A minibinder against Bacillota DNA topoisomerase I

A tyrosine stood on a glycine-rich loop of the target, next to an arginine, offering an aromatic ring beside a run of backbone groups able to form hydrogen bonds. The target was DNA topoisomerase I from Bacillota, possibly a single domain of it, and its partner was a 94-residue helical minibinder. All structures and effects on binding described here were a prediction model's presumably reasonable guesses, not measurements.

Target sequence: MEKIEIKDEPAGEDCEVCGSPMVIKMGRYGKFMACSNFPDCRNTKAIVKSIGVKCPKCNDGDVVERKSKKNRVFYGCSKYPECDFISWDKPIGRDCPKCNQYLVENKKGKTTQVICSNCDYKEAAQNNIFIS

Starting binder: SRRFLNEFFRRVIRRYERPRRRFIRIVRREGVDVNDERDIDRFMRRIRGEIDRRFDRLLERVFDELGVYRDYNYQDMMNYLYWMLFEDIRRLNQ

Predicted starting complex, target first:
Amino acid sequence: MEKIEIKDEPAGEDCEVCGSPMVIKMGRYGKFMACSNFPDCRNTKAIVKSIGVKCPKCNDGDVVERKSKKNRVFYGCSKYPECDFISWDKPIGRDCPKCNQYLVENKKGKTTQVICSNCDYKEAAQNNIFIS
Amino acid sequence: SRRFLNEFFRRVIRRYERPRRRFIRIVRREGVDVNDERDIDRFMRRIRGEIDRRFDRLLERVFDELGVYRDYNYQDMMNYLYWMLFEDIRRLNQ
């Protein structure tokens, strides 16, 4: 019995439900992980993009990048909905020196500015490229 | 969280059966070659608008039931639903 298949890319981790290898699949909006033991195990896992910042609201979860239905990037807490932090601007992991609320990136054209999420505090724009 | 995702998936799977049956009927009517993943992919791309409409309505109801921000898991759940449909079509010869 011959089938014409698109070969799966290994995800590099095992299913936390059944122990079978997880594999990378292409879905409607991009890549995700699925258990290779489907349909006996229907576990899936999103490929979560942590931005390396602790959640400003709960200080426990990680800030992760997500996309809305309309494909707009936003940032949320990994412990949602228990923590309901959501931000349309990218948190940077520092607090505002004026009001102690979290700071975010603000992109205007080719420059990136750090601004407060709450007040009018701003930092100088950064447009340098680091060569390592 | 794991608990939230498990409840979300349970509700999605429960509501998935009706669209699944509809799309399988179309697969059979149009003679899609379920042994050829490329043919399944072409089929699903061809009717993407209909799949999107039905899965979007399904997810709206689950988001409403759980009282959560509608866009938070939208793309992840669409990835899952499309994959589940692809696999159900592929397994019709079994």

The binder's third helix supplied most of the contacts, running from target F74 and Y80, past the loop bearing target Y29, to target F38. Its second helix faced target R28 and K69, and its N-terminus approached target E16 and E82. Each round mutated the parent sequence, meaning the best design so far. Mutations always refer to the binder.

In round 1, if N79W was made, the binder was predicted to bind far worse. In the middle of the third helix, binder N79 had nestled against target G27, Y29 and F32 and hydrogen-bonded to the backbone of target R28, Y29 and G30. The variant could not be placed reliably on the target. An indole probably could not substitute for a small amide fitted so closely to a loop.

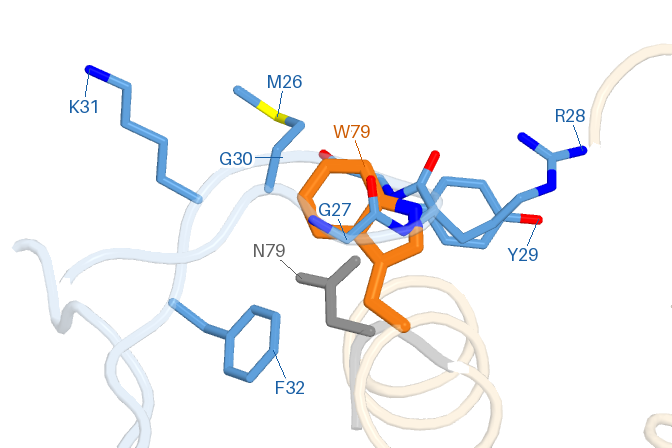
N79W laid onto the earlier pose beside target residues M26 to F32, with the old side chain gray, the new one orange and the target's residues blue. Only one of the repeated predictions is pictured each time, with dashes for its possible hydrogen bonds; some don't hold up in repeat predictions, and the text doesn't count them.

Round 2 combined Y72I and Q75K within the third helix, which decreased predicted affinity. Isoleucine retained contact with target F74 and Y80 and reached I86, but lost the tyrosine's contact with target R66 and its hydrogen bond to the C77 backbone. Lysine kept the glutamine's bond to target N71 but not that to the S68 backbone. Either mutation could have been responsible.

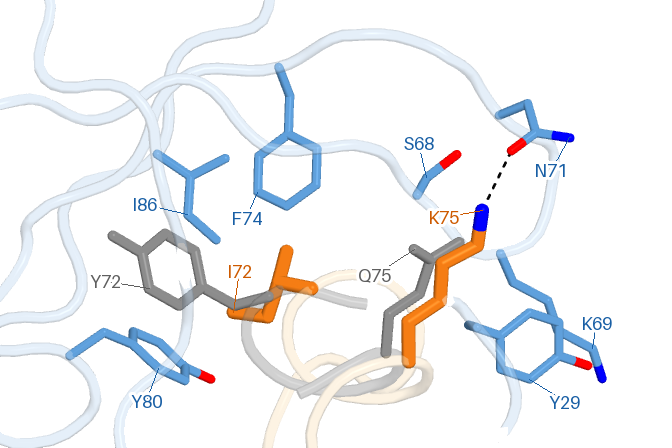
Y72I and Q75K among target Y29, S68, N71, F74, Y80 and I86.

In round 3, R48Q, compared with the parent sequence, was predicted to preserve affinity. Binder R48, on the second helix, had lain against target R28 despite their like charges. Glutamine kept the contact and removed the charge, so any repulsion was apparently minor. Like every variant that merely matched its parent, this one was set aside.

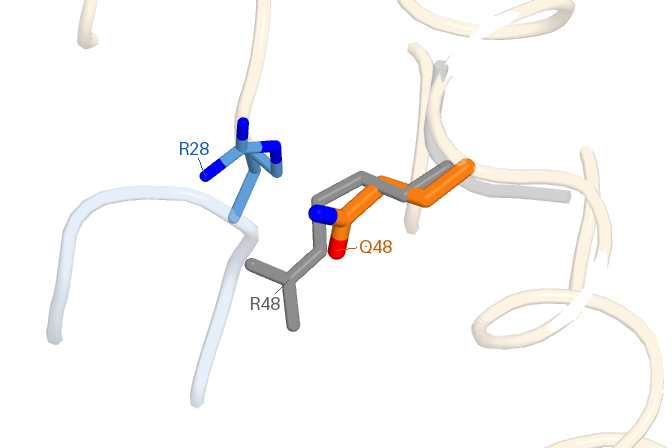
R48Q beside target R28.

The Q75F mutation of round 4 compromised modelled affinity. Binder Q75 had touched target Y29 and K67 while hydrogen-bonding to target N71 and the S68 backbone. Phenylalanine leaned on target Y29, S68 and K69 without those bonds, and binder Y74 lost touch with target Y29. A rigid, wholly nonpolar ring may have fitted this niche poorly.

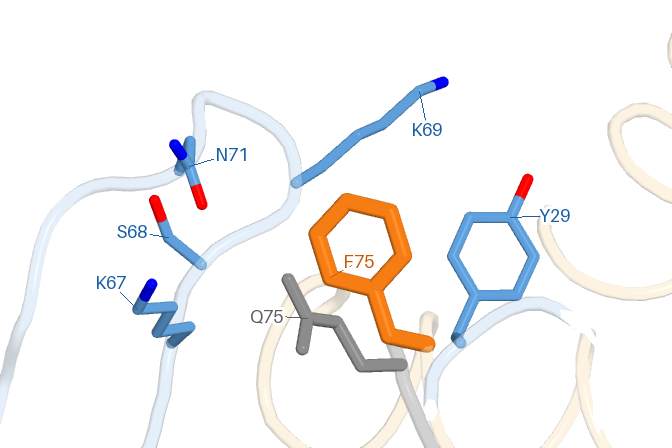
Q75F with target Y29, K67, S68, K69 and N71.

Engineered into the parent sequence in round 5, D71E preserved predicted binding. At the start of the third helix, either acid rested against target S68 and K69 and hydrogen-bonded to the K69 backbone. The extra methylene seemed to be accommodated without benefit.

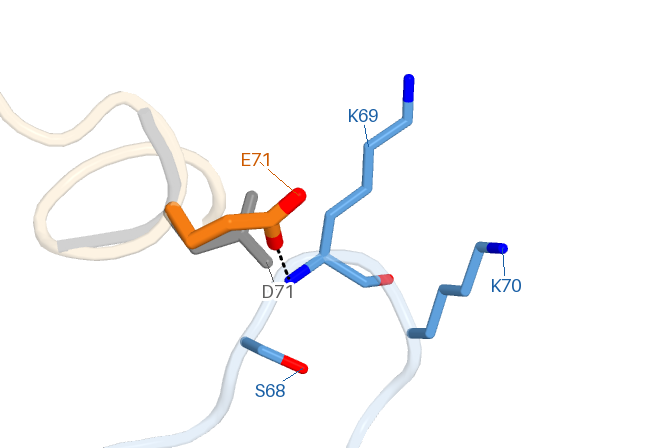
D71E beside target S68, K69 and K70.

Round 6 paired F9K with N73Y, and by the model's reckoning the variant was a stronger binder than its parent. On the first helix, binder F9 had only grazed target T44, whereas lysine hydrogen-bonded to its side chain and backbone. On the third, binder N73 had scarcely reached target R66, whereas tyrosine lay against target Y80 and bonded to its backbone. Both had replaced marginal contacts with specific ones, a plausible source of the gain, and both were carried forward.

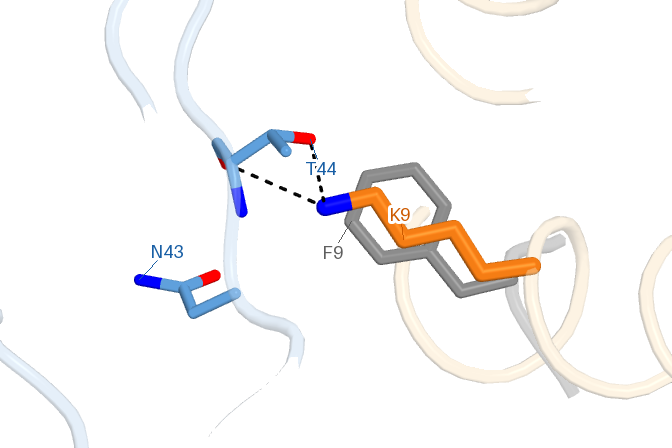
F9K beside target N43 and T44.

When N79F was made in round 7, the binder was expected to bind far worse. Phenylalanine touched only target Y29, giving up the asparagine's backbone hydrogen bonds and its contacts with target G27 and F32. The salt bridge from binder D52 to target R28 also disappeared, suggesting that a bulky ring disturbed the hold on the whole loop.

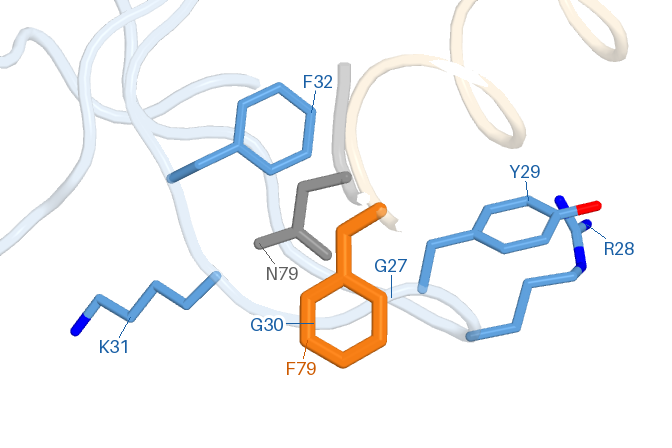
N79F against target residues G27 to F32.

In round 8, the K9N change within the binder left computed affinity about the same. Asparagine made no lasting contact with the target, and the lysine's hydrogen bonds to target T44 were gone. Those bonds therefore seemed dispensable, and the gain in round 6 may have owed more to binder Y73 or to the removal of binder F9.

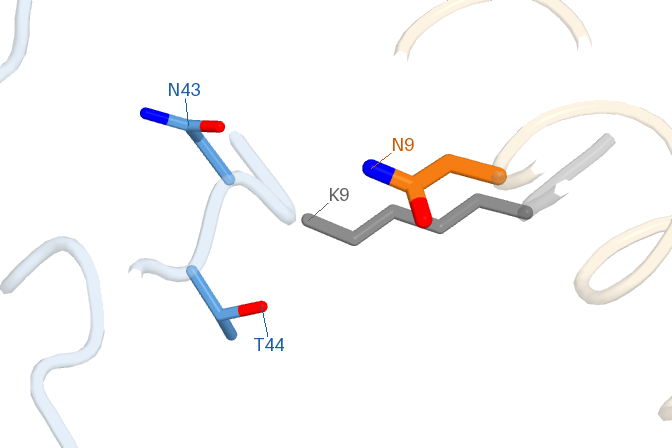
K9N near target N43 and T44.

In round 9, V68W with R91L was predicted to preserve affinity relative to the parent sequence. In the loop before the third helix, tryptophan extended the valine's contact with target Y80 to P81. Near that helix's far end, leucine stayed against target F38 and P39 but lacked the arginine's hydrogen bond to the F38 backbone. The effects were either small or offsetting.

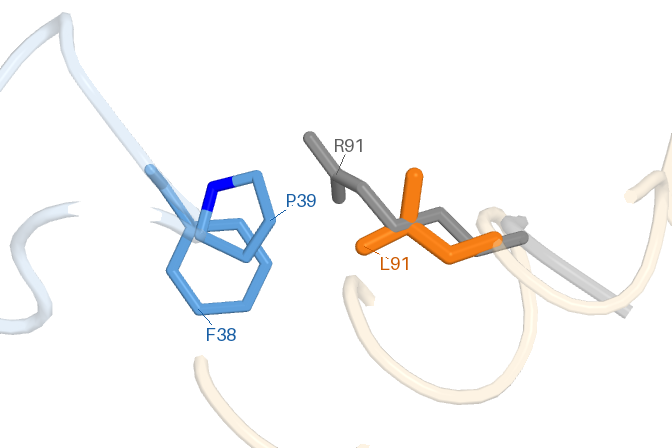
R91L beside target F38 and P39.

The Y69V and N79V mutations of round 10 compromised predicted affinity. In the binder's loop, V69 kept a main-chain hydrogen bond to target Y80 but lost the tyrosine's contacts with target F74 and I86. Binder V79 still touched target Y29 and F32, but its side chain could not hydrogen-bond to the target loop. The cost could not be divided between them.

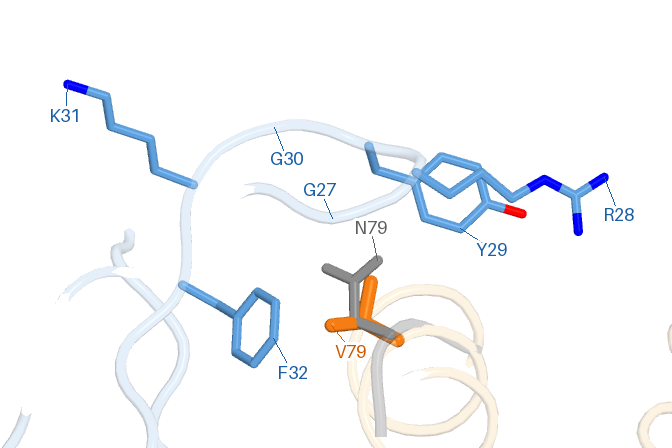
N79V against target residues G27 to F32.

Introduced together in round 11, S1T and N79H loosened modelled binding. The N-terminal threonine kept the serine's bonds to target E82 and added contact with target K79, including a bond to its backbone. Histidine touched only target Y29 and made none of the asparagine's backbone bonds, while binder D52 lost its salt bridge to target R28. Polarity alone seemed insufficient at binder position 79, although that mutation was not tested by itself.

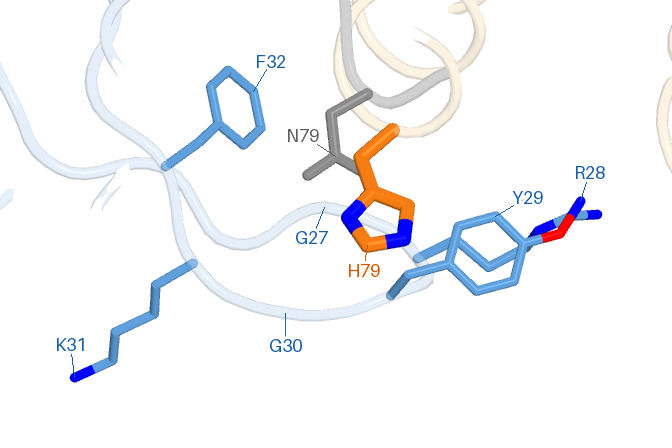
N79H against target residues G27 to F32.

Round 12 brought N79M and D88N, giving a weaker binder than the parent by the model's estimate. Flexible methionine preserved the contacts with target G27, Y29 and F32, but not the hydrogen bonds. Farther along the helix, binder D88 had only brushed target R42, and N88 found no regular partner. Filling the space at position 79 was probably not enough, though the lost charge at 88 may also have mattered.

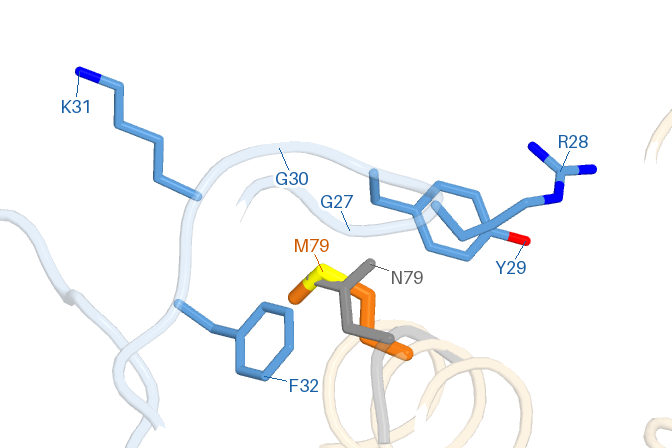
N79M against target residues G27 to F32.

When V12I and Y69H were made in round 13, the binder was predicted to bind better. Neither valine nor isoleucine at position 12 of the first helix consistently met the target. Binder H69 kept the main-chain bond to target Y80 and the contact with I86, but left target F74. Nearby, binder V68 reached target P81 and binder Y73 reached target R66. These shifts did not clearly explain the gain. Both mutations entered the parent sequence.

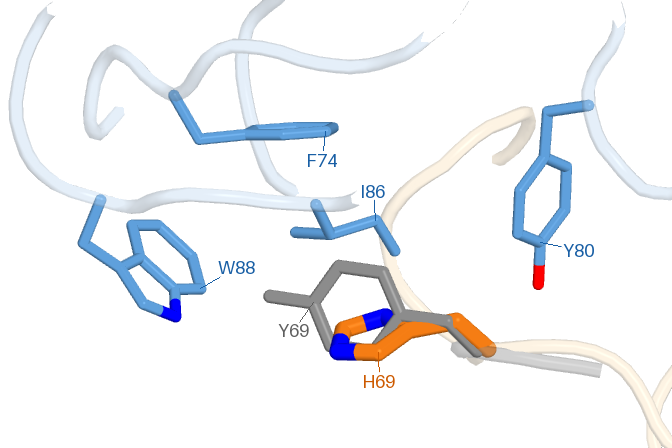
Y69H among target F74, Y80, I86 and W88.

In round 14, the S1K and D52E changes decreased the binder's computed affinity. Serine had hydrogen-bonded to target Y80 and E82, whereas lysine held no stable contact, and neighbouring binder R2 lost its salt bridge to target E16. On the second helix, glutamate retained the bridge to target R28 and added a bond to Y29. The loosened N-terminus was thus the likelier cause, though it was not isolated.

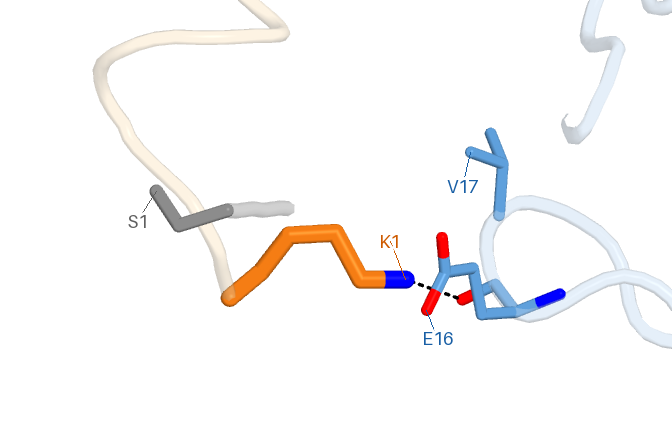
S1K near target E16 and V17, with the old binder laid onto the new pose.

In round 15, Y72F with Q75M was predicted to match the parent sequence in affinity. Phenylalanine kept the tyrosine's seat among target R66, F74, G76, Y80 and I86, losing the hydroxyl's bond to the C77 backbone. Methionine kept the glutamine's contacts with target Y29 and K67 without its hydrogen bonds. Read beside rounds 2 and 4, this suggested that shape mattered more than side-chain hydrogen bonding at both positions.

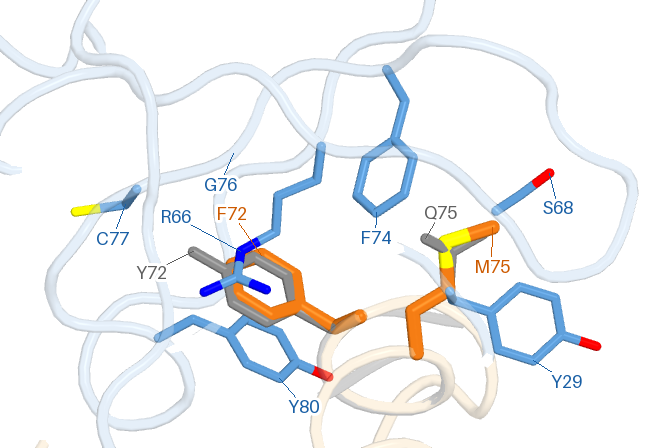
Y72F and Q75M among target Y29, R66, S68, F74, C77 and Y80.

The Y80M mutation of round 16 boosted predicted affinity. At this third-helix position of the binder, tyrosine and methionine both rested on target T44. Around it, binder D76 gained contact with target A46, binder I13 met target R42, and binder K9 traded a hydrogen bond to target T44 for one to N43. The slimmer, flexible side chain may have let the helices settle more comfortably. The mutation was kept.

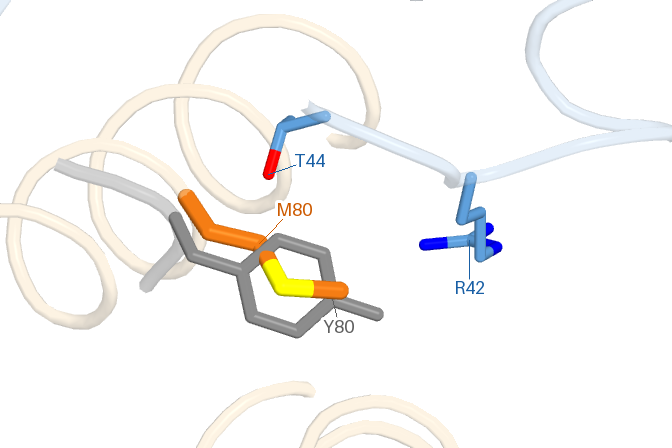
Y80M beside target R42 and T44.

Built into the parent sequence in round 17, R70E and Q75H preserved modelled binding. In the binder's loop, R70 had lacked a consistent partner; glutamate formed a salt bridge with target K69, but binder D56 lost its own bridge to that lysine. Histidine kept the glutamine's contact with target Y29 and its bond to the S68 backbone, touching target N71 without bonding to it. Interactions seemed mostly to have been exchanged, and the pair was not retained.

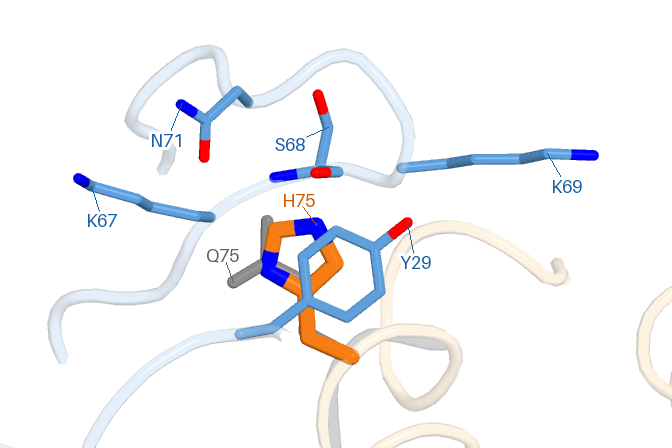
Q75H with target Y29, K67, S68, K69 and N71.

The best design was that of round 16, which carried F9K, V12I, Y69H, N73Y and Y80M. It was predicted to bind far better than the start, through a confidently modelled interface.

Final binder: SRRFLNEFKRRIIRRYERPRRRFIRIVRREGVDVNDERDIDRFMRRIRGEIDRRFDRLLERVFDELGVHRDYYYQDMMNMLYWMLFEDIRRLNQ

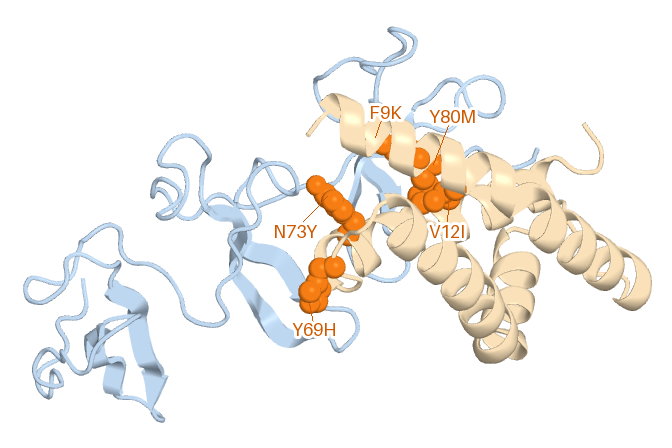
The final complex, with the target pale blue, the binder pale orange and the side chains that differ from the start as orange spheres.

Against this target, the predictions favored a helix presenting asparagine at binder position 79 to the backbone of the target's Y29 loop. Every variant that replaced it fared worse, and tryptophan and phenylalanine far worse. They also favored an aromatic ring at binder position 72, with or without a hydroxyl, and methionine over tyrosine at 80. Glutamine suited binder position 75, where methionine and histidine were tolerated in paired mutations; phenylalanine was disfavored, as was lysine together with isoleucine at 72. Binder Y73 and H69, near target Y80, each belonged to a favorable pair, without separate proof of their worth.

Binder W83, spread across target F32, A34 and F38, and the salt bridge from binder D76 to target R66 were prominent in the modelled interface but never varied. The best design also kept acids opposite target R28 and K69 and a small polar residue at its N-terminus, where lysine lost the contacts. The substitutions tried at binder positions 48 and 71, and jointly at 68 and 91, made little predicted difference, so these appeared to be more forgiving places for change than the asparagine facing the target's tyrosine loop.